Designing a minibinder for the MSP domain of vesicle-associated protein 4-3

The target is the MSP domain of vesicle-associated protein 4-3 from Arabidopsis thaliana.

Target sequence: RLKLDPSAKLYFPYEPGKQVRSAIKIKNTSKSHVAFKFQTTVPKSCFMRPAGAILAPGEEIIATVFKFVEPPENNEKPMEQKSGVKFKIMSLKMKVPTDYMPELFEEQKDHVSEEQVMRVVFL

Starting binder sequence: SEEEENEEEIKALEDFIKELEPYADDEEVFDAKKVAKVRKRLQKKYPKRKLIQWVSKNFDEEEYQKDPELGRKYLPGAVAMAKRRIRKLQ

Modelled complex:
């Protein structure tokens, strides 16, 4: 299992019209190699760098999440009041220590994968 | 009239989408200078259109020259927002 810090909410500055960023630490606390992958329901405005990677046992990285902040429309509330901007970190435990990146992420079958959901929150 | 103002806004947003959406295509090399020229032209052409002004003012040409993938990823959100606005005006 991967340990995420933060674990539930990722905070961003509220800067309408800009592409803002925040960081998340991803640590593999297991004894296996673990692959992770970023997914979101709003891929046009939210992405992570790196979008996925394989972490050795005990390895950690800091990933950057980017979010385009929509300017408010006239007569509408600020973007932070629209609940539903979420992303998840999917993880897959590696059974074999060989690397193969494209086929691993294209199988889509659950090979003991977990999903950890994060909410995007604006300050 | 309100209908005439809405039609003018829709035309401006359609122009914005037409000019910028191709640069979001990941089959093309992202050229921040070309996008910045389009941004400046749209900013000058539509000085009273708030959405176009917001996007134009916040396109960071210098950063997107250094990191073209960030520039490419900025555009889909802006284009989607313009499309939603058009639907509301119709």
């Amino acid at each position: 299992r991967l340990k995420l810090d933060p674990s539930a909410k990722l905070y961003f500055p509220y800067e309408p019209g800009k592409q803002v960023r925040s960081a998340i630490k991803i640590k593999n606390t297991s004894k296996s190699h673990v692959a992770f992958k970023f997914q979101t329901t709003v891929p046009k405005s939210c992405f992570m760098r790196p979008a996925g990677a394989i972490l050795a046992p005990g390895e950690e990285i800091i990933a950057t999440v980017f979010k385009f902040v929509e300017p408010p429309e006239n007569n509408e509330k600020p973007m932070e009041q629209k609940s539903g901007v979420k992303f998840k970190i999917m993880s897959l435990k590696m059974k074999v220590p060989t690397d193969y990146m494209p086929e691993l992420f294209e199988e889509q079958k659950d090979h003991v994968s977990e999903e950890q959901v994060m909410r995007v929150v604006f300050l | 009239s309100e209908e005439e103002e809405n039609e003018e806004e829709i035309k401006a947003l359609e122009d914005f989408i037409k000019e910028l959406e191709p640069y979001a295509d990941d089959e093309e090399v992202f050229d921040a200078k070309k996008v910045a020229k389009v941004r400046k032209r749209l900013q000058k052409k539509y000085p009273k259109r708030k959405l176009i002004q917001w996007v134009s003012k916040n396109f960071d040409e210098e950063e997107y020259q250094k990191d073209p993938e960030l520039g490419r990823k900025y555009l889909p959100g802006a284009v989607a927002m313009a499309k939603r606005r058009i639907r509301k005006l119709q």

All structures and binding outcomes here are computed predictions, untested by experiment.

1. Is there any binding benefit from mutating the starting binder, our baseline, with p.Leu70Met, p.Lys73Met and p.Gly77Ala? Result: None, the set is a large predicted liability. In the baseline's helix 5, Leu70 lies against target Phe47, Arg49 and Phe66, Lys73 rests on target Phe47, and Gly77 makes a backbone-to-backbone hydrogen bond with target Lys44. The candidate cannot be placed reliably on the target, and no single mutation can be blamed.

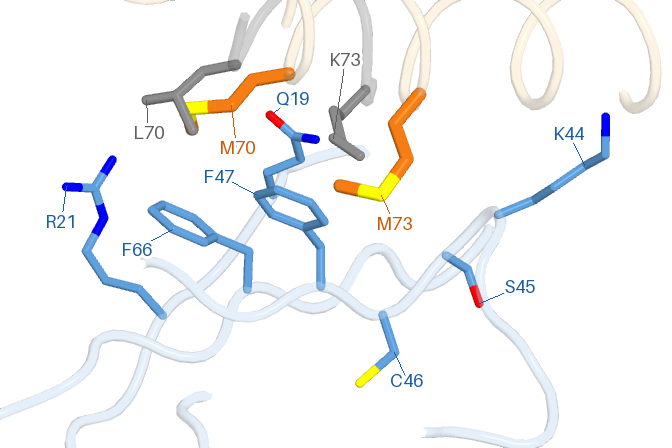
Binder p.Leu70Met and p.Lys73Met near target Gln19, Phe47 and Phe66, with old side chains gray, new ones orange and target residues blue. Here and below, any dashes link polar atoms that lie close in one sampled model; the discussion ignores those that don't recur across predictions.

2. Does p.Trp54Ile with p.Leu70Met disrupt the binder's association with the target? Result: No, predicted association is about the same. In binder helix 3, the smaller Ile54 keeps target Pro71 but loses Pro16, while binder Met70 retains only target Phe66. Binder Tyr64 loses its hydrogen bond to target Gln19. New contacts may compensate, including a salt bridge from binder Glu69 to target Arg49. The baseline stays.

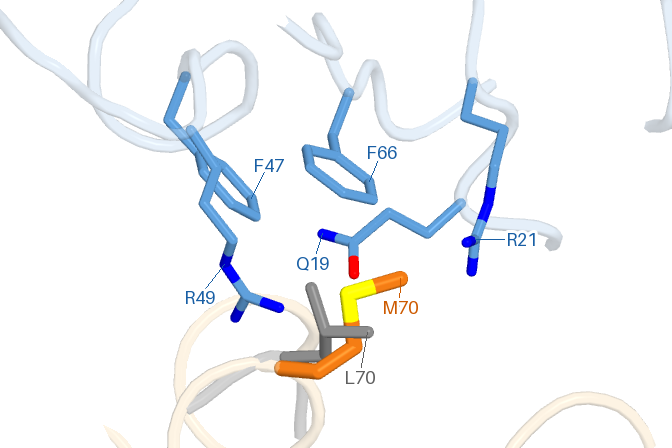
Binder p.Leu70Met beside target Gln19, Phe47, Arg49 and Phe66.

3. How does binding shift, if at all, with p.Asp67Met? Result: Predicted binding shifts sharply downward. Asp67, in a binder loop, forms a salt bridge with target Arg49, whereas the candidate has no dependable bound arrangement. Methionine is uncharged, so losing the charge pair is a likely cause. Asp67 stays.

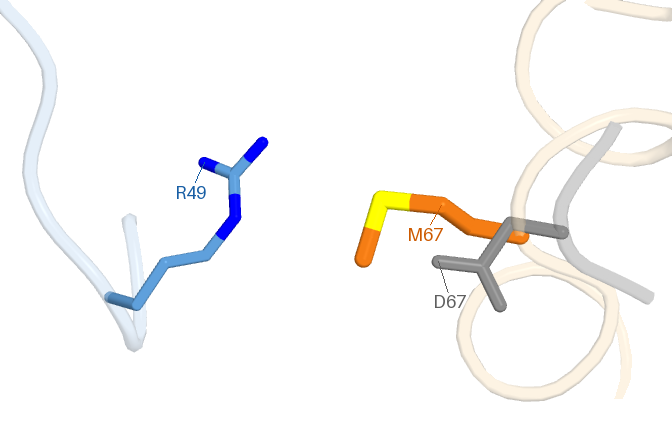
Binder p.Asp67Met and target Arg49, with the old binder laid onto the new pose.

4. Should p.Leu70Met alone be considered a gain-of-binding mutation? Result: No, it loses a great deal of predicted binding. Binder Leu70 fits against target Phe47, Arg49 and Phe66, and its backbone bonds to target Gln19. With methionine, the binder's placement becomes uncertain. Branched leucine may fit this patch better, but candidate 2 tolerates methionine, so the cost seems to depend on the surrounding sequence. Leu70 stays.

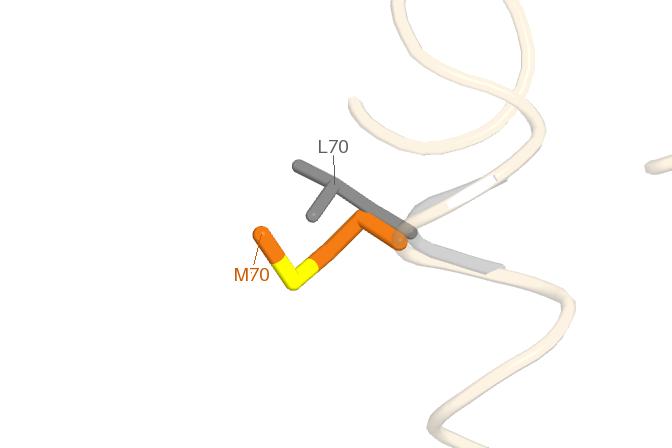
Binder p.Leu70Met, with the old binder superimposed on the new pose.

5. Does p.Met81Phe bring any binding benefit? Result: Yes, a predicted benefit. In binder helix 5, Met81 touches target Phe68, Glu70 and Pro71. Phe81 trades the Phe68 contact for target Glu73, and binder Leu51 now reaches target Pro71. The flat ring plausibly sits well against this target loop. This candidate becomes the baseline.

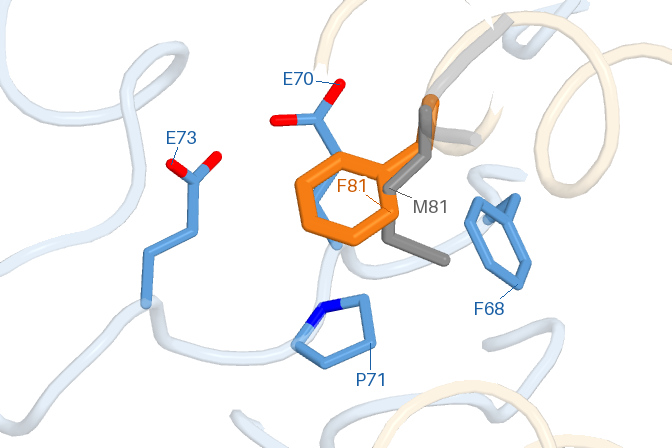
Binder p.Met81Phe among target Phe68, Glu70, Pro71 and Glu73.

6. Do p.Leu70Gln, p.Lys73Leu and p.Ile86Leu disrupt association? Result: Yes, predicted association is severely disrupted. Binder Leu70 and Lys73 both lean on target Phe47, while binder Ile86 has no lasting target contact. No trustworthy complex emerges for the candidate. Polar glutamine may suit the aromatic patch poorly, though its effect is not isolated. None is kept.

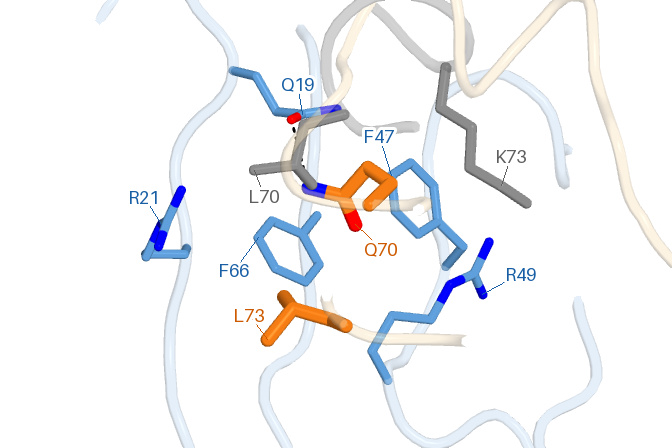
Binder p.Leu70Gln and p.Lys73Leu with target Phe47, Arg49 and Phe66.

7. Which way, if either, does binding move with p.Trp54Tyr, p.Gly77Ser and p.Phe81Val? Result: It is predicted to move upward. Binder Tyr54 keeps target Pro71 and Pro72 and adds Pro16, and aromatic rings generally pair well with prolines. Binder Ser77 still bonds to the backbone of target Lys44 and also touches Phe68. Binder Val81 retains only target Glu70, and binder Pro76 and Ala78 lose their contacts. The gains may outweigh these losses, but the credit belongs to the set, and all three enter the baseline.

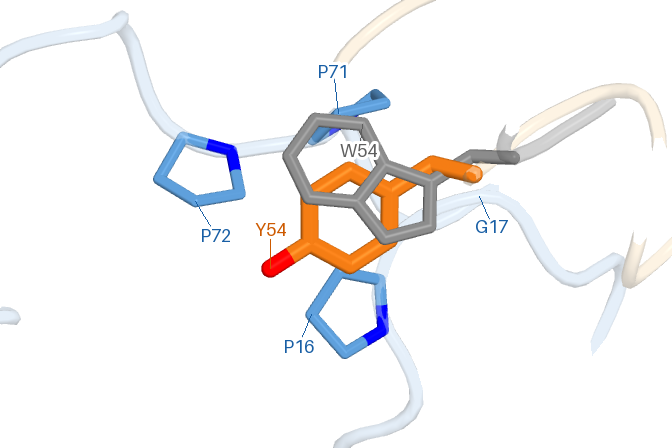
Binder p.Trp54Tyr beside target Pro16, Gly17, Pro71 and Pro72.

8. Do p.Tyr64Asn, p.Leu70Trp and p.Arg85Asn make a gain-of-binding candidate? Result: No, predicted binding falls steeply. In the baseline, Tyr64 bonds to target Gln19, Leu70 covers target Phe47 and Phe66, and Arg85 bonds to the backbone of target Pro72. The candidate has no credible docking position. Tryptophan may be too bulky and the asparagines too short, but these effects cannot be separated. The baseline stands.

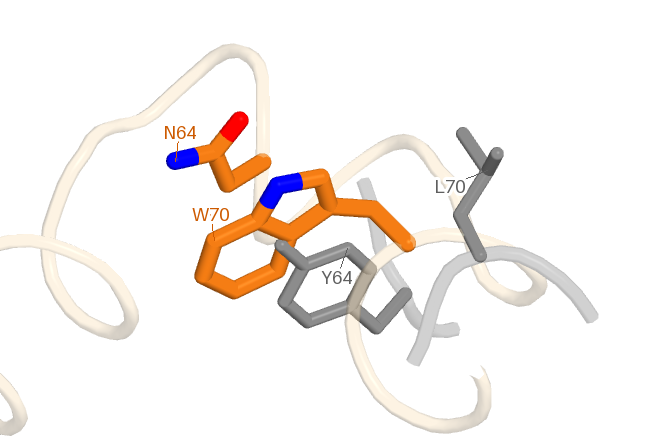
Binder p.Leu70Trp and p.Tyr64Asn, with the old binder laid onto the new pose.

9. Is there any binding benefit from p.Val81His? Result: None, it is a major predicted liability. Binder Val81 rests against target Glu70, and with histidine the complex cannot be modelled with confidence. Size alone is an unlikely cause, since phenylalanine does well here in candidate 5. The more polar imidazole ring may be the difficulty. Val81 stays.

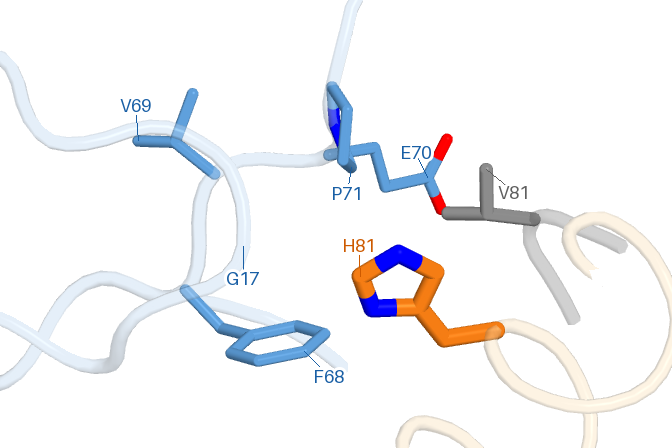
Binder p.Val81His near target Phe68, Glu70 and Pro71.

10. Does p.Tyr64Ser disrupt the binder's association with the target? Result: Yes, modelled association is badly disrupted. Tyr64, in binder helix 4, both lies against target Gln19 and hydrogen-bonds to it. The serine candidate finds no reliable placement. Serine keeps a hydroxyl but lacks the ring, which suggests that tyrosine's reach and packing surface matter. Tyr64 stays.

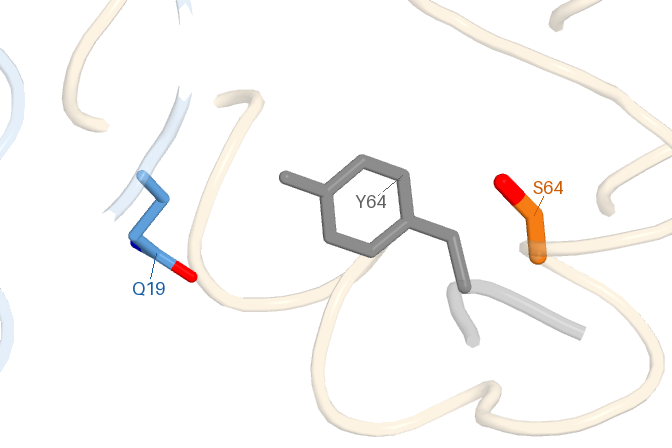
Binder p.Tyr64Ser with target Gln19.

11. Can you tell how binding shifts, if at all, with p.Arg84Tyr and p.Arg85Tyr? Result: It shifts far downward in the prediction. Binder Arg84 forms a salt bridge with target Glu70, and binder Arg85 contacts target Pro72 and Glu73. With two tyrosines, the binding position is uncertain. Removing two positive charges beside an acidic loop is a plausible cause, and both arginines stay.

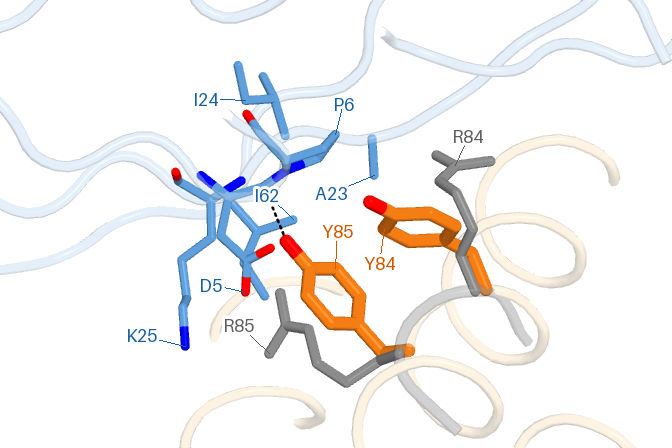
Binder p.Arg84Tyr and p.Arg85Tyr with target Asp5, Pro6, Ile24 and Lys25, the old binder laid onto the new pose.

12. Should p.Gln65Lys with p.Pro76Ile count as a gain-of-binding candidate? Result: Yes, it gains predicted binding. Binder position 65 makes no persistent target contact before or after. Binder Ile76 meets target Lys44, which Pro76 does not steadily touch in the baseline, and binder Ala80 joins it. Isoleucine may cover the lysine's hydrocarbon stem, and replacing proline may steady helix 5, though neither mutation is tested alone. Both join the baseline.

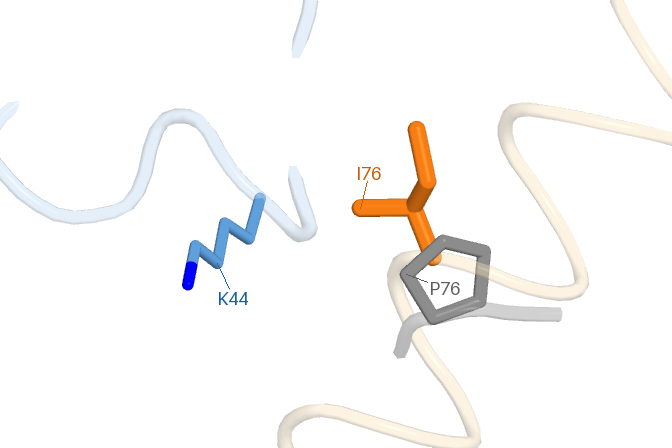
Binder p.Pro76Ile beside target Lys44.

13. Does p.Glu69Tyr offer any binding benefit? Result: No benefit and no harm are predicted. In binder helix 5, Glu69 pairs with target Arg49, whereas Tyr69 lies against target Phe47. Aromatic packing may roughly repay the lost salt bridge. The baseline keeps Glu69.

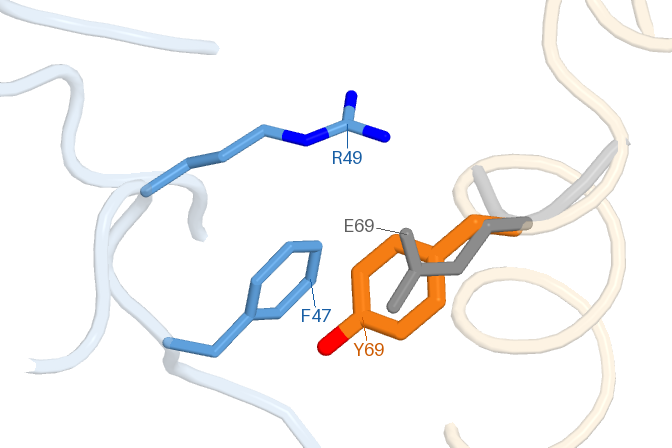
Binder p.Glu69Tyr with target Phe47 and Arg49.

14. Is association disrupted by p.Lys73Ala, p.Ile76Tyr and p.Ser77Gly? Result: Yes, predicted association weakens. Binder Ala73 and Tyr76 still touch target Phe47 and Lys44, respectively. Binder Gly77, however, lacks serine's bond to the target Lys44 backbone and only grazes Ser45 and Phe68. Binder Ala80 also loses target Lys44. A looser hold on that loop may contribute, and the set is dropped.

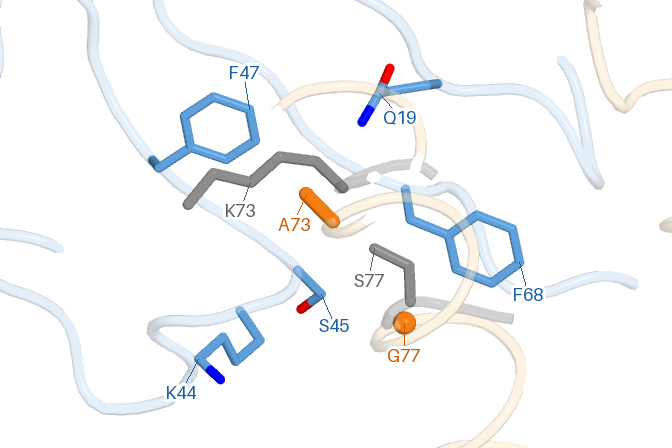
Binder p.Lys73Ala and p.Ser77Gly near target Lys44, Ser45, Phe47 and Phe68.

15. How does binding respond, if at all, to p.Tyr54Leu, p.Asn58Leu and p.Ser77Leu? Result: Computed binding drops a long way. Binder Tyr54 spans target Pro16, Gly17, Pro71 and Pro72, but Leu54 reaches only Pro71. Leucines at binder positions 58 and 77 still touch the target but give up hydrogen bonds to its Pro16 and Lys44 backbones. Two bonds to target Gln19 also vanish. The accumulated losses probably explain the drop, and the baseline stays.

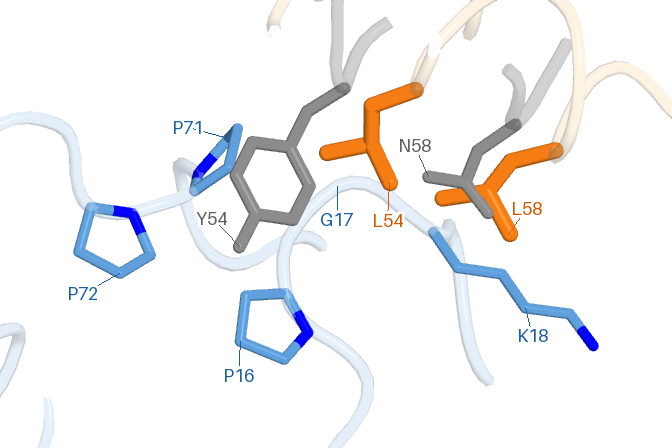
Binder p.Tyr54Leu and p.Asn58Leu with target Pro16, Gly17, Lys18 and Pro71.

16. Do p.Tyr54Met, p.Asn58Gln and p.Arg85Tyr amount to a gain in binding? Result: No, the candidate loses predicted binding. Binder Met54 keeps target Pro16 and Pro71 but misses Gly17 and Pro72, and binder Gln58 lacks the bond to the target Pro16 backbone. Binder Tyr85 still bonds to the target Pro71 backbone but cannot replace arginine's salt bridge with Glu70. Reduced packing and lost charge may both count. None is kept.

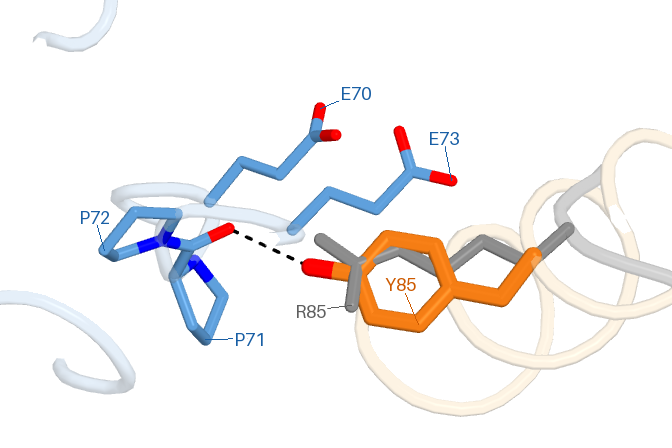
Binder p.Arg85Tyr beside target Glu70, Pro71, Pro72 and Glu73.

17. Is there any binding benefit from p.Leu70Met with p.Ser77Ala? Result: The prediction shows neither benefit nor harm. Binder Met70 preserves leucine's packing against target Phe47, Arg49 and Phe66, though binder positions 70 and 64 both lose their bonds to target Gln19. Binder Ala77 loses the bond to target Lys44 but touches Ser45 and Phe68. The contacts do not clearly explain why methionine is tolerated here and not in candidate 4. The baseline is unchanged.

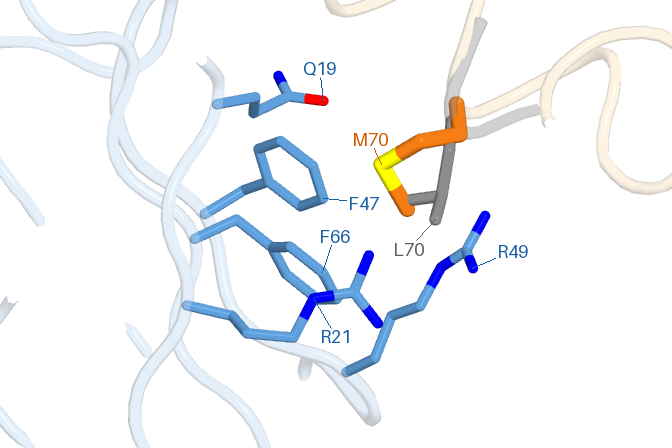
Binder p.Leu70Met among target Gln19, Phe47, Arg49 and Phe66.

18. Do p.Tyr54Leu, p.Lys73Trp and p.Val81Tyr disrupt association? Result: No, modelled association is essentially unaffected. Binder Leu54 loses target Pro16 and Pro72, while binder Trp73 adds target Phe66 to the existing Phe47 contact. Binder Tyr81 keeps valine's contacts and adds hydrogen bonds to target Glu73 and the Pro71 backbone. Gains along helix 5 may offset losses along helix 3. The baseline stays.

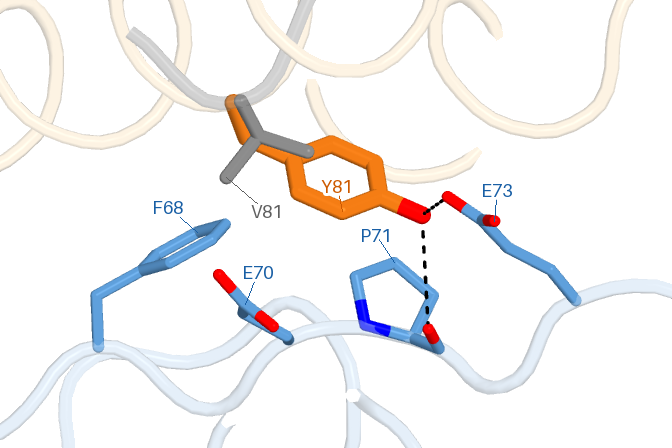
Binder p.Val81Tyr with target Phe68, Glu70, Pro71 and Glu73.

19. How does binding shift, if at all, with p.Lys50His? Result: It shows no real predicted shift. Lys50, in binder helix 3, hydrogen-bonds to target Asn75. His50 instead packs and bonds along target Glu73, Asn74 and Glu76, while binder Asn58 loses its bond to target Pro16. Richer local contacts evidently need not improve the whole interface. Lys50 stays.

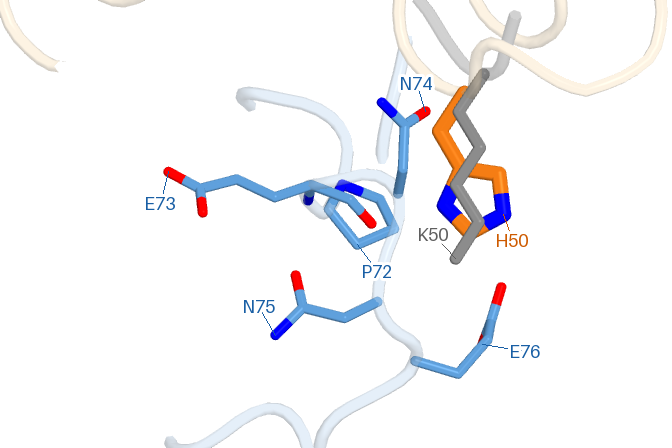
Binder p.Lys50His near target Glu73, Asn74, Asn75 and Glu76.

The best design overall is candidate 12, which carries p.Trp54Tyr, p.Gln65Lys, p.Pro76Ile, p.Gly77Ser and p.Met81Val relative to the start. Its predicted binding is far better than the starting binder's, and its interface is modelled with confidence.

Final binder sequence: SEEEENEEEIKALEDFIKELEPYADDEEVFDAKKVAKVRKRLQKKYPKRKLIQYVSKNFDEEEYKKDPELGRKYLISAVAVAKRRIRKLQ

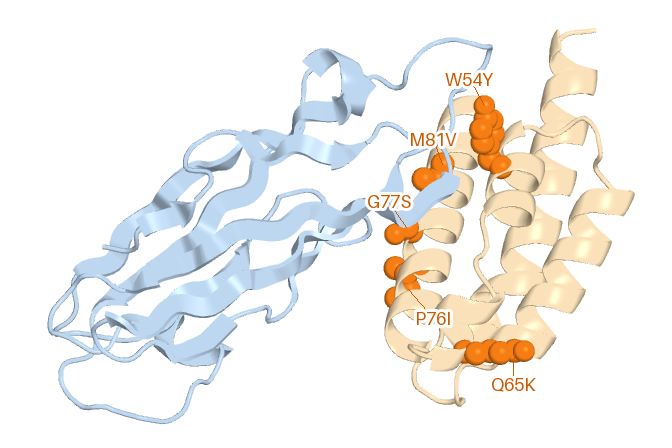
The whole final complex, with the target pale blue, the binder pale orange and side chains that differ from the start as orange spheres.

Along the target's strands, the predictions favor a binder with leucine at 70 against target Phe47 and Phe66, an acidic Asp67 beside target Arg49, and the long aromatic Tyr64 at target Gln19. Each is supported by a single mutation that sharply lowers predicted binding, although methionine at 70 is tolerated in some combinations.

At the target's loops, the evidence comes mostly from grouped mutations. The predictions favor an aromatic residue at binder position 54 among the target's prolines, with binder Asn58 bonding to the backbone nearby. They also favor a small hydrogen-bonding serine at binder position 77 and isoleucine at 76 beside target Lys44, and binder arginines at 84 and 85 facing target Glu70 and Glu73. Binder position 81 accepts valine, phenylalanine or tyrosine in the settings tried, and positions 50 and 69 have room for change.

The binder changes to avoid, by these predictions, are removing the charge at 67, shortening 64, placing histidine at 81 and replacing both arginines. Combinations that put a polar or very bulky residue at 70, or leucines at 54, 58 and 77 together, are also disfavored.